Biochemist: The feature that catches my eye on this target, a Flavobacteriales lipoprotein, is an arginine close to a cluster of phenylalanines. Here are the sequences.

Target lipoprotein: MKKLFLCLSLVFLISCGAKTDFEIKNADGETGIIVQTNGSIIINNEVNGNISKDGTVTDKNGTVIATIGEGNILQDSEGKTLIKIDENGKMDNGSETFIEWSENGELMRGNESTGMKISPVKNDAYRNASIVFFLYSSFGS

Starting minibinder: QYEFLFSYEEKFKSLDGDEYTVENEFFKTKKGVYVSKIRVTDSNGKVTEKERPIPKNLYKNYYNMYGR

Structural biologist: That arginine is the target's R109, and the starting binder meets it with a salt bridge from E10. Nearby, binder F12 packs against the target's F98, F134 and F139, while the binder's one helix lies along target residues such as N26, T31 and M116. Keep in mind that every structure and every binding effect here comes from computer prediction; nothing was measured.

Biochemist: Begin with K13→N/N57→Q, one replacement in strand 1 and one in the helix. What's the effect on binding to the target?

Structural biologist: Positive, by prediction, so this variant becomes the template. N57 used its side chain to hydrogen-bond the backbone of target T31. Q57 instead bonds target N26 through its own backbone and packs on E30 and T31. Position 13 keeps the same backbone hydrogen bond to target N93, which hints that Q57 matters more, but the pair was tested together.

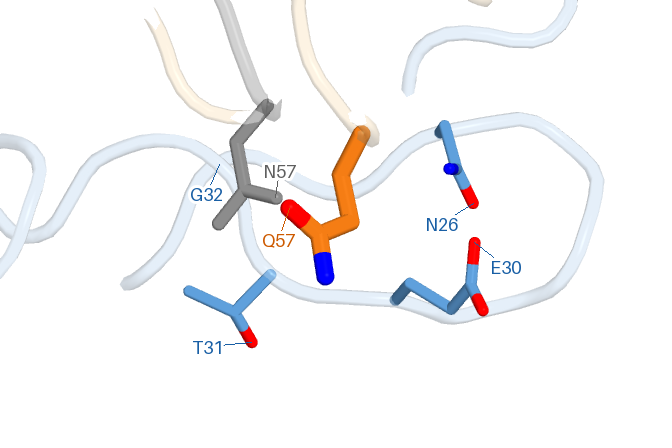
Close-up of N57→Q, with the old side chain in gray, the new one in orange and target residues N26, E30, T31 and G32 in blue. Throughout, dashed lines are the polar contacts of just the one model drawn; the text goes by what most predictions agree on, which may be fewer bonds.

Biochemist: Next, V22→N/I54→N, in strand 2 and in the loop before the helix. Does it improve binding to the target?

Structural biologist: No, it's predicted to make binding much worse, and the template stands. V22 packs on target S138, and I54 only grazes N44. With both replaced, the model can't place the binder reliably. Swapping two greasy side chains for polar ones may cost too much, though we can't say which one matters.

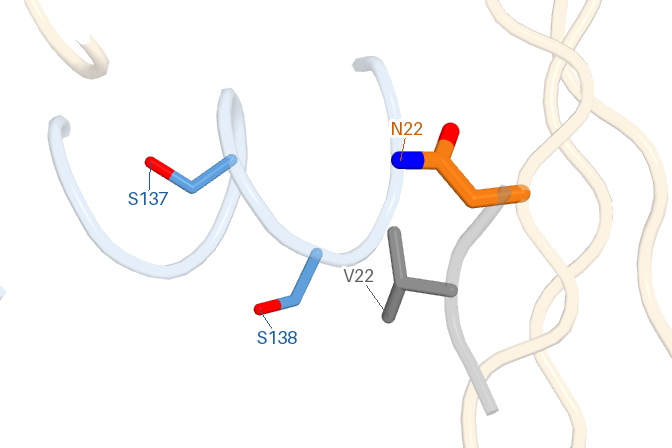
Close-up of V22→N, the variant laid onto the earlier design's pose, with target residues S137 and S138.

Biochemist: What happens to binding if we go with V40→Y/Q57→R, in strand 3 and the helix?

Structural biologist: It gets much weaker in the predictions, so the template is unchanged. V40 lightly touches target S138 and F139, and Q57 holds N26, E30 and T31. The variant has no dependable modelled pose, so there are no new contacts to read. The bulk of Y40 may be a problem, but the two replacements can't be separated.

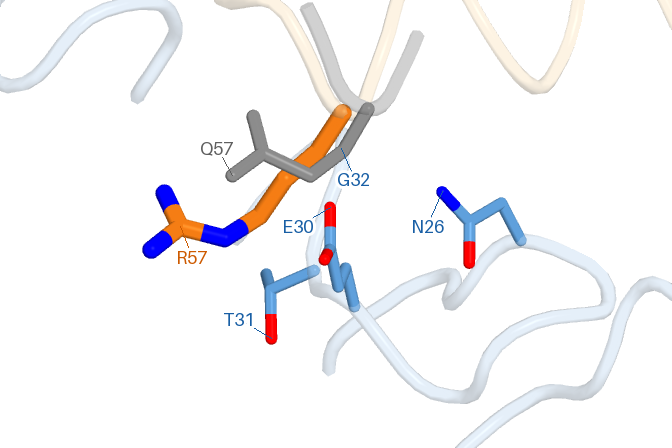
Close-up of Q57→R, with target residues N26, E30, T31 and G32.

Biochemist: Would R52→W, in strand 4, hurt how this binder sticks to the target?

Structural biologist: No, it should help, according to the model, and it becomes the new template. R52 hydrogen-bonds the backbone of target Y136 and G140. W52 gives that up and packs on I65, Y136 and G140. A large aromatic side chain probably suits this surface better than a charged one.

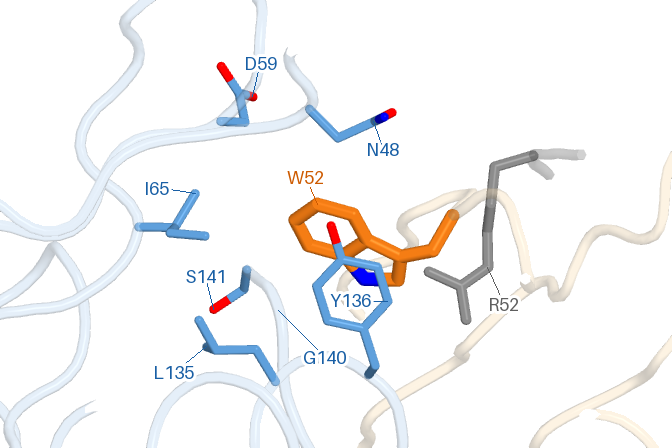
Close-up of R52→W, with target residues N48, D59, I65, L135, Y136, G140 and S141.

Biochemist: P55 sits in the loop leading into the helix. Is binding lost with P55→M?

Structural biologist: Yes, binding is predicted to decline sharply, and the template stays. P55 packs on the target's G32, I33 and I43, whereas M55 touches G32 and N44, losing both isoleucines. The backbone hydrogen bond from binder M65 to target R109 disappears too. Losing greasy contact is a likely part of the cost.

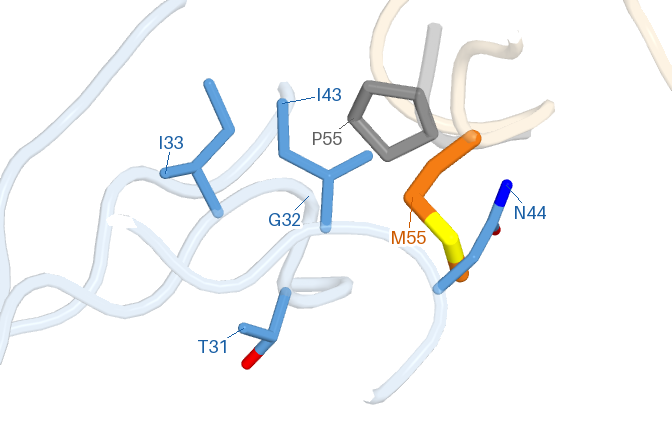
Close-up of P55→M, with target residues T31, G32, I33, I43 and N44.

Biochemist: Now N13→K, which puts the original lysine back in strand 1. What's the effect on binding?

Structural biologist: Neutral, as predicted, so the template doesn't change. Residue 13 reaches target N93 through its backbone, and K13 keeps that hydrogen bond. That is probably why the side chain matters so little.

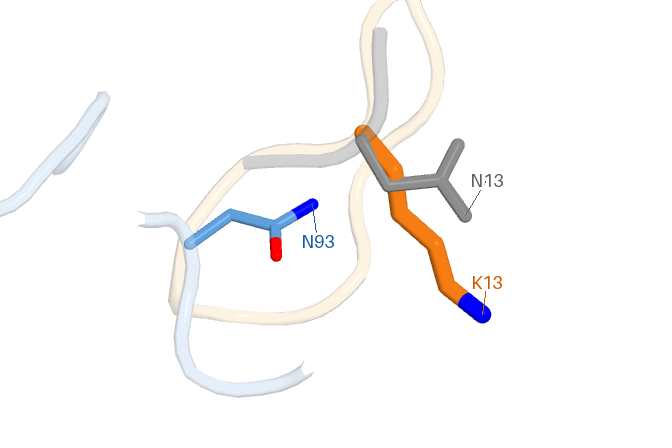
Close-up of N13→K, with target residue N93.

Biochemist: Does N61→K, in the middle of the helix, improve binding to the target?

Structural biologist: No, the prediction is much worse, and the template is kept. The side chain of N61 hydrogen-bonds the backbone of target T114 and packs on M116. With K61 the model finds no trustworthy placement. A charged side chain is probably a poor neighbor for that methionine.

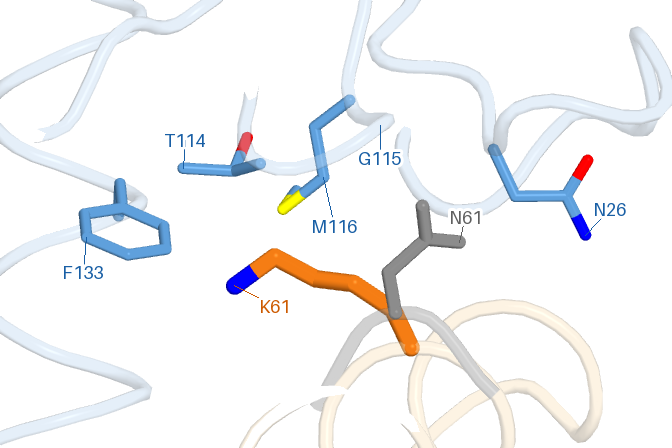
Close-up of N61→K, with target residues N26, T114, G115, M116 and F133.

Biochemist: What happens to binding if we go with V40→T, in strand 3?

Structural biologist: Nothing really; it's predicted to be roughly unchanged, and the template remains. V40 packs on target F139. T40 still does, and its side chain adds a hydrogen bond to the backbone of G140. The two side chains are similar in size, which may be why the swap is tolerated.

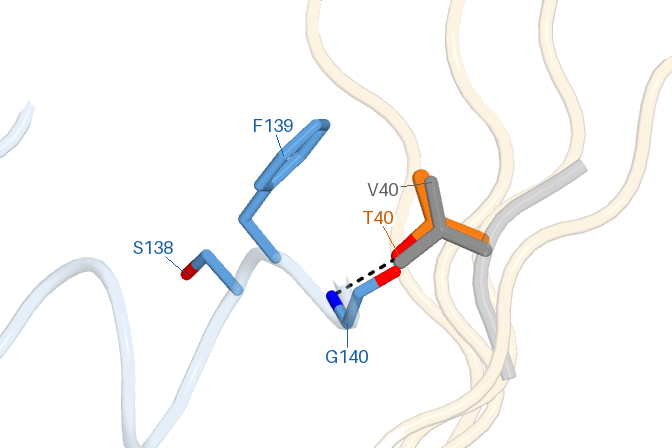
Close-up of V40→T, with target residues S138, F139 and G140.

Biochemist: Would L15→I/Y20→F, in a loop and in strand 2, hurt how this binder sticks to the target?

Structural biologist: No, likely no real effect by prediction, so the template holds. I15 keeps L15's packing on target I73, T81, K84 and N93, along with the backbone hydrogen bond to L82. F20 still packs on L82 and F139, as Y20 did. Both replacements preserve greasy character, a plausible reason for the tie.

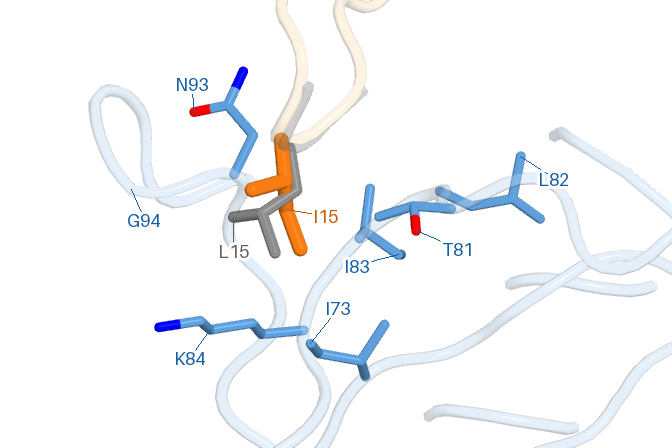
Close-up of L15→I, with target residues I73, T81, L82, I83, K84, N93 and G94.

Biochemist: Is binding lost with N61→M/Y62→F, side by side in the helix?

Structural biologist: No, it's gained, the model says, and this variant becomes the template. N61 bonded the backbone of T114 and packed on M116. M61 drops the bond but packs on target I24, N26, G32, I33 and M116. Y62 touched M116, while F62 packs on Y136 and S137. More greasy surface probably helps, though the pair shares the credit.

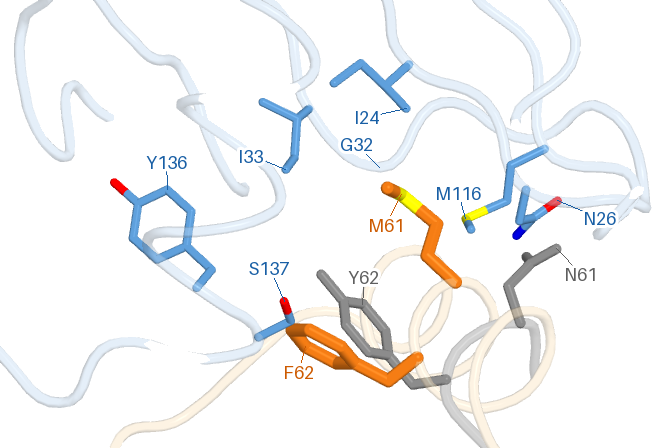
Close-up of N61→M/Y62→F, with target residues I24, N26, G32, I33, M116, Y136 and S137.

Biochemist: Y8→L, in strand 1. What's the effect on binding to the target?

Structural biologist: Negative, in the predictions, and the template stays put. The side chain of Y8 hydrogen-bonds the backbone of target S137. L8 can't make that bond and has no lasting contact with the target, which probably accounts for the loss.

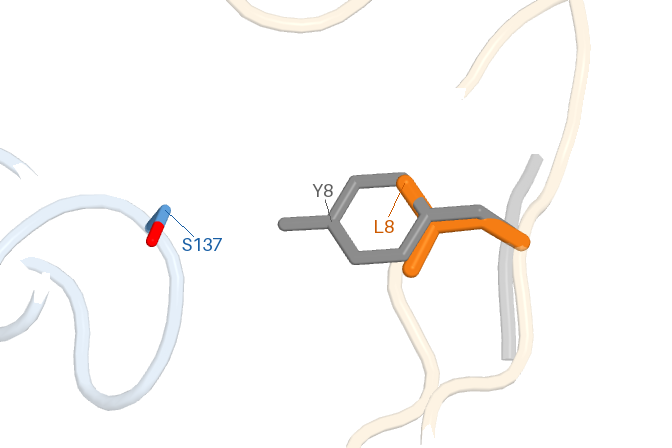
Close-up of Y8→L, with target residue S137.

Biochemist: Does M65→R, near the end of the helix, improve binding to the target?

Structural biologist: No, it's predicted to make binding much worse, so the template is retained. M65 packs on target R109, M116 and F133, and its backbone hydrogen-bonds R109. R65 loses that bond and the packing on M116 and F133. It gains a salt bridge with target E112, but it also sits close to R109, and two like charges probably repel.

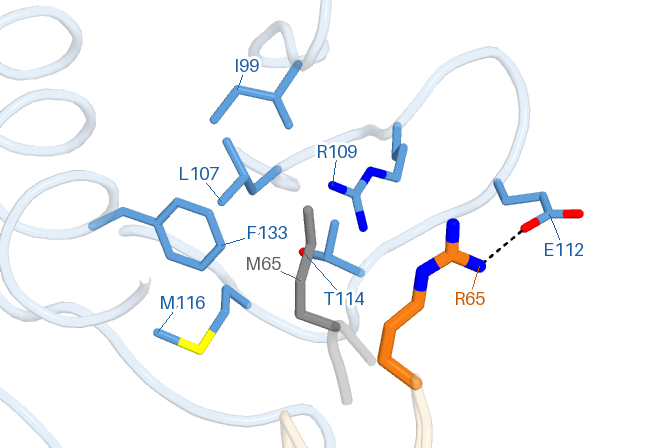
Close-up of M65→R, with target residues I99, L107, R109, E112, T114, M116 and F133.

Biochemist: What happens to binding if we go with N13→K again, now on the newer template?

Structural biologist: Nothing really; the prediction is about the same, and the template stands. K13 again keeps the backbone hydrogen bond to target N93. The changes made since at W52, M61 and F62 don't seem to make this position any choosier.

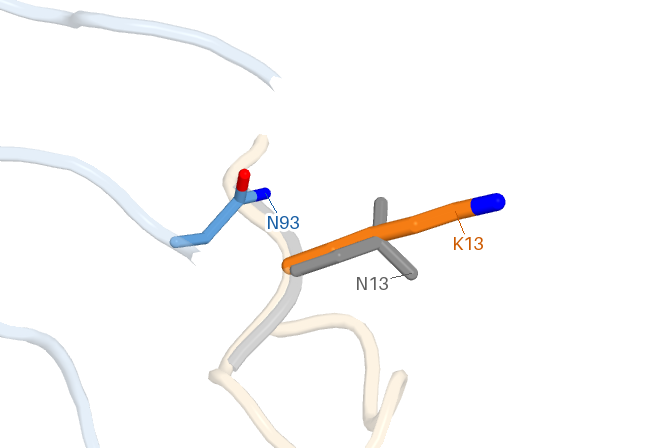
Close-up of N13→K on the newer template, with target residue N93.

Biochemist: Would K28→A/I38→E, in strands 2 and 3, hurt how this binder sticks to the target?

Structural biologist: Yes, it's predicted to hurt, and the template is unchanged. Residue 28 has no steady contact with the target before or after, so suspicion falls on position 38. There, I38 brushes target Y136 through F139, and E38 hydrogen-bonds the backbone of G140. A charge probably fits poorly beside those aromatics, but the variant doesn't isolate it.

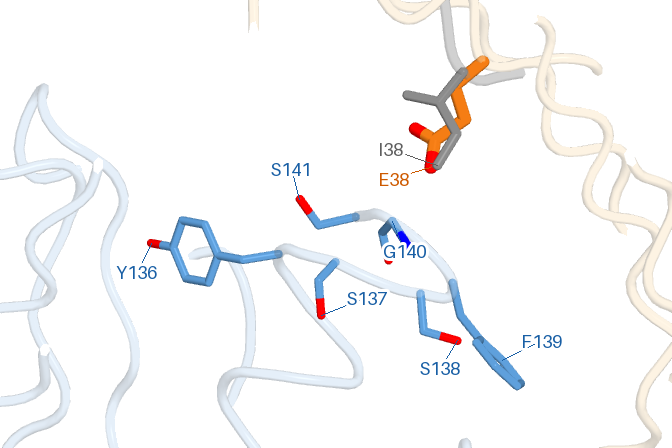
Close-up of I38→E, with target residues Y136, S137, S138, F139, G140 and S141.

Biochemist: Is binding lost with F12→M/Q57→G, in strand 1 and the helix?

Structural biologist: Yes, binding declines strongly by prediction, and the template remains. F12 packs on target I83, F98 and F134, while Q57 packs on E30 and bonds N26 through its backbone. The variant gives no reliable pose. Losing an aromatic ring and a whole side chain may both count, and their shares are unknown.

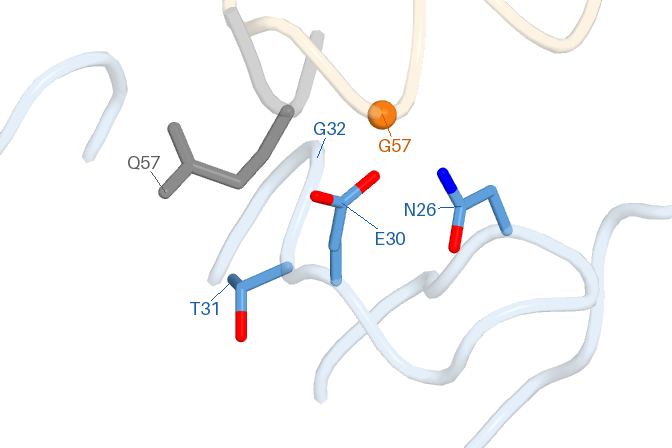
Close-up of Q57→G, with target residues N26, E30, T31 and G32.

Biochemist: Back to strand 1 with N13→Y. What's the effect on binding?

Structural biologist: Neutral, again only a prediction, so the template holds. Y13 makes the same backbone hydrogen bond to target N93. Asparagine, lysine and tyrosine all seem acceptable here, as expected if the backbone does the work.

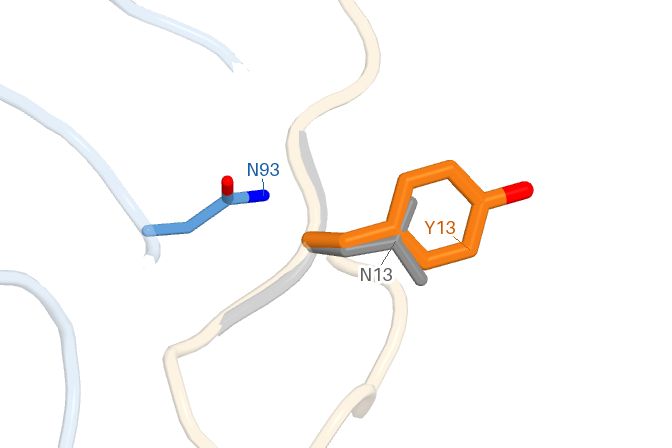
Close-up of N13→Y, with target residue N93.

Biochemist: Does Y20→L/K60→L, in strand 2 and the helix, improve binding to the target?

Structural biologist: No, it's predicted to be roughly neutral, and the template stays. Y20 loses its hydrogen bond to target K80, and L20 hardly touches K80 or L82. K60 loses its salt bridges with target D28 and E30, though L60 still packs on N26. The contacts don't show why so much can go at so little cost.

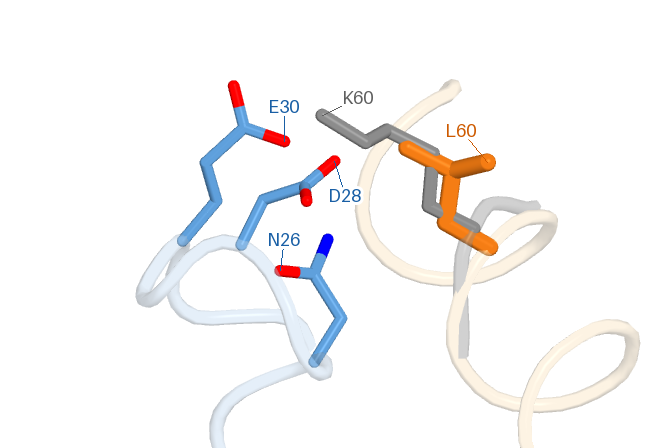
Close-up of K60→L, with target residues N26, D28 and E30.

Biochemist: What happens to binding if we go with Y8→Q/F62→S, in strand 1 and the helix?

Structural biologist: It gets much weaker, the model predicts, so the template is kept. Q8 loses Y8's hydrogen bond to the backbone of target S137. F62 packs on Y136 and S137, but S62 is too small to do more than graze S137. Y8→L was also unfavorable, so position 8 probably contributes, but F62→S was never tried alone.

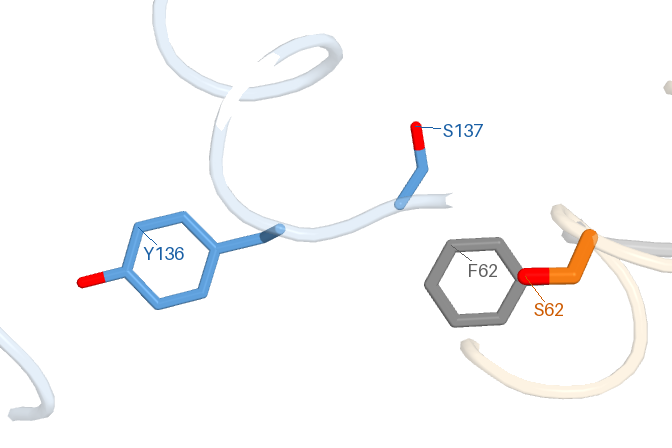
Close-up of F62→S, with target residues Y136 and S137.

Biochemist: Would E10→L, in strand 1, hurt how this binder sticks to the target?

Structural biologist: No, it should help, by prediction, and it becomes the template. That's surprising, because E10 gives up its salt bridge with target R109, and L10 only skims S137 and S138. Elsewhere, I38 gains packing on S138 and F139, and W52 on G140, while M65 and Y66 lose packing on R109. These contacts don't clearly explain the gain.

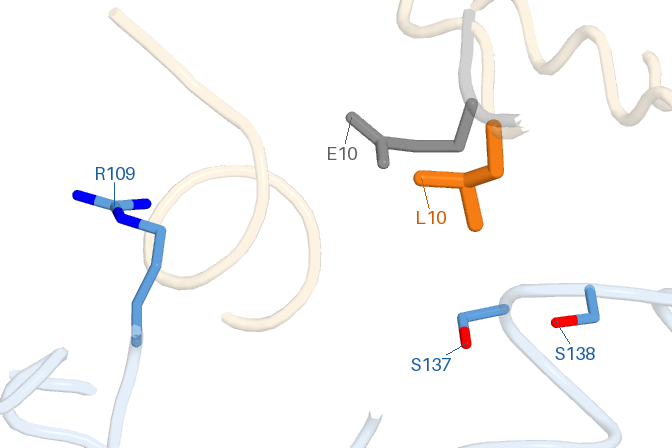
Close-up of E10→L, with target residues R109, S137 and S138.

Biochemist: So which design comes out on top?

Structural biologist: This one, carrying K13→N, N57→Q, R52→W, N61→M, Y62→F and E10→L. It is predicted to bind far better than the start, with a confidently modelled interface.

Final minibinder: QYEFLFSYELKFNSLDGDEYTVENEFFKTKKGVYVSKIRVTDSNGKVTEKEWPIPKQLYKMFYNMYGR

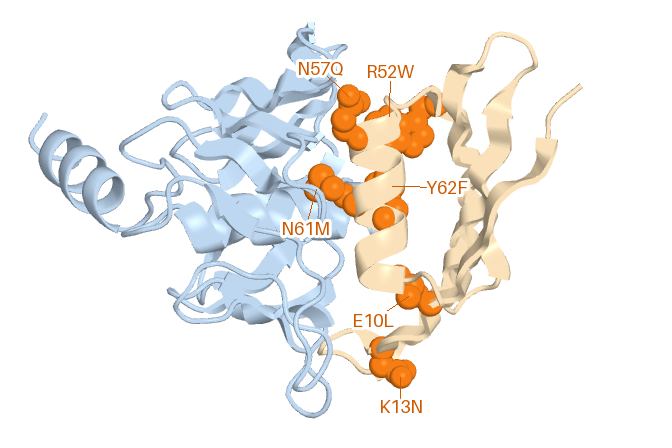
The whole final complex, target in pale blue and binder in pale orange, with the side chains that differ from the start as orange spheres.

Biochemist: What does this target want from a binder?

Structural biologist: The predictions favor a greasy helix face and an aromatic in strand 4. W52 covers target Y136 and G140. At 61 and 62, methionine and phenylalanine did well as a pair, reaching I24, I33, M116 and Y136, while lysine at 61 did badly. M65 should stay uncharged beside R109, and P55 should stay proline, since even methionine was costly there.

Y8 is worth keeping for its hydrogen bond to S137. F12, V22 and Q57 look valuable too, but their losses came in paired variants, so hold that more loosely. The same goes for avoiding a charge at 38.

Other places are forgiving. Position 13 works through its backbone, 40 accepts valine or threonine, and 15, 20 and 60 tolerated the greasy replacements tried. As for R109, a salt bridge looks like the obvious answer, yet the predictions favor leucine over glutamate at position 10. A visible contact isn't always one that pays.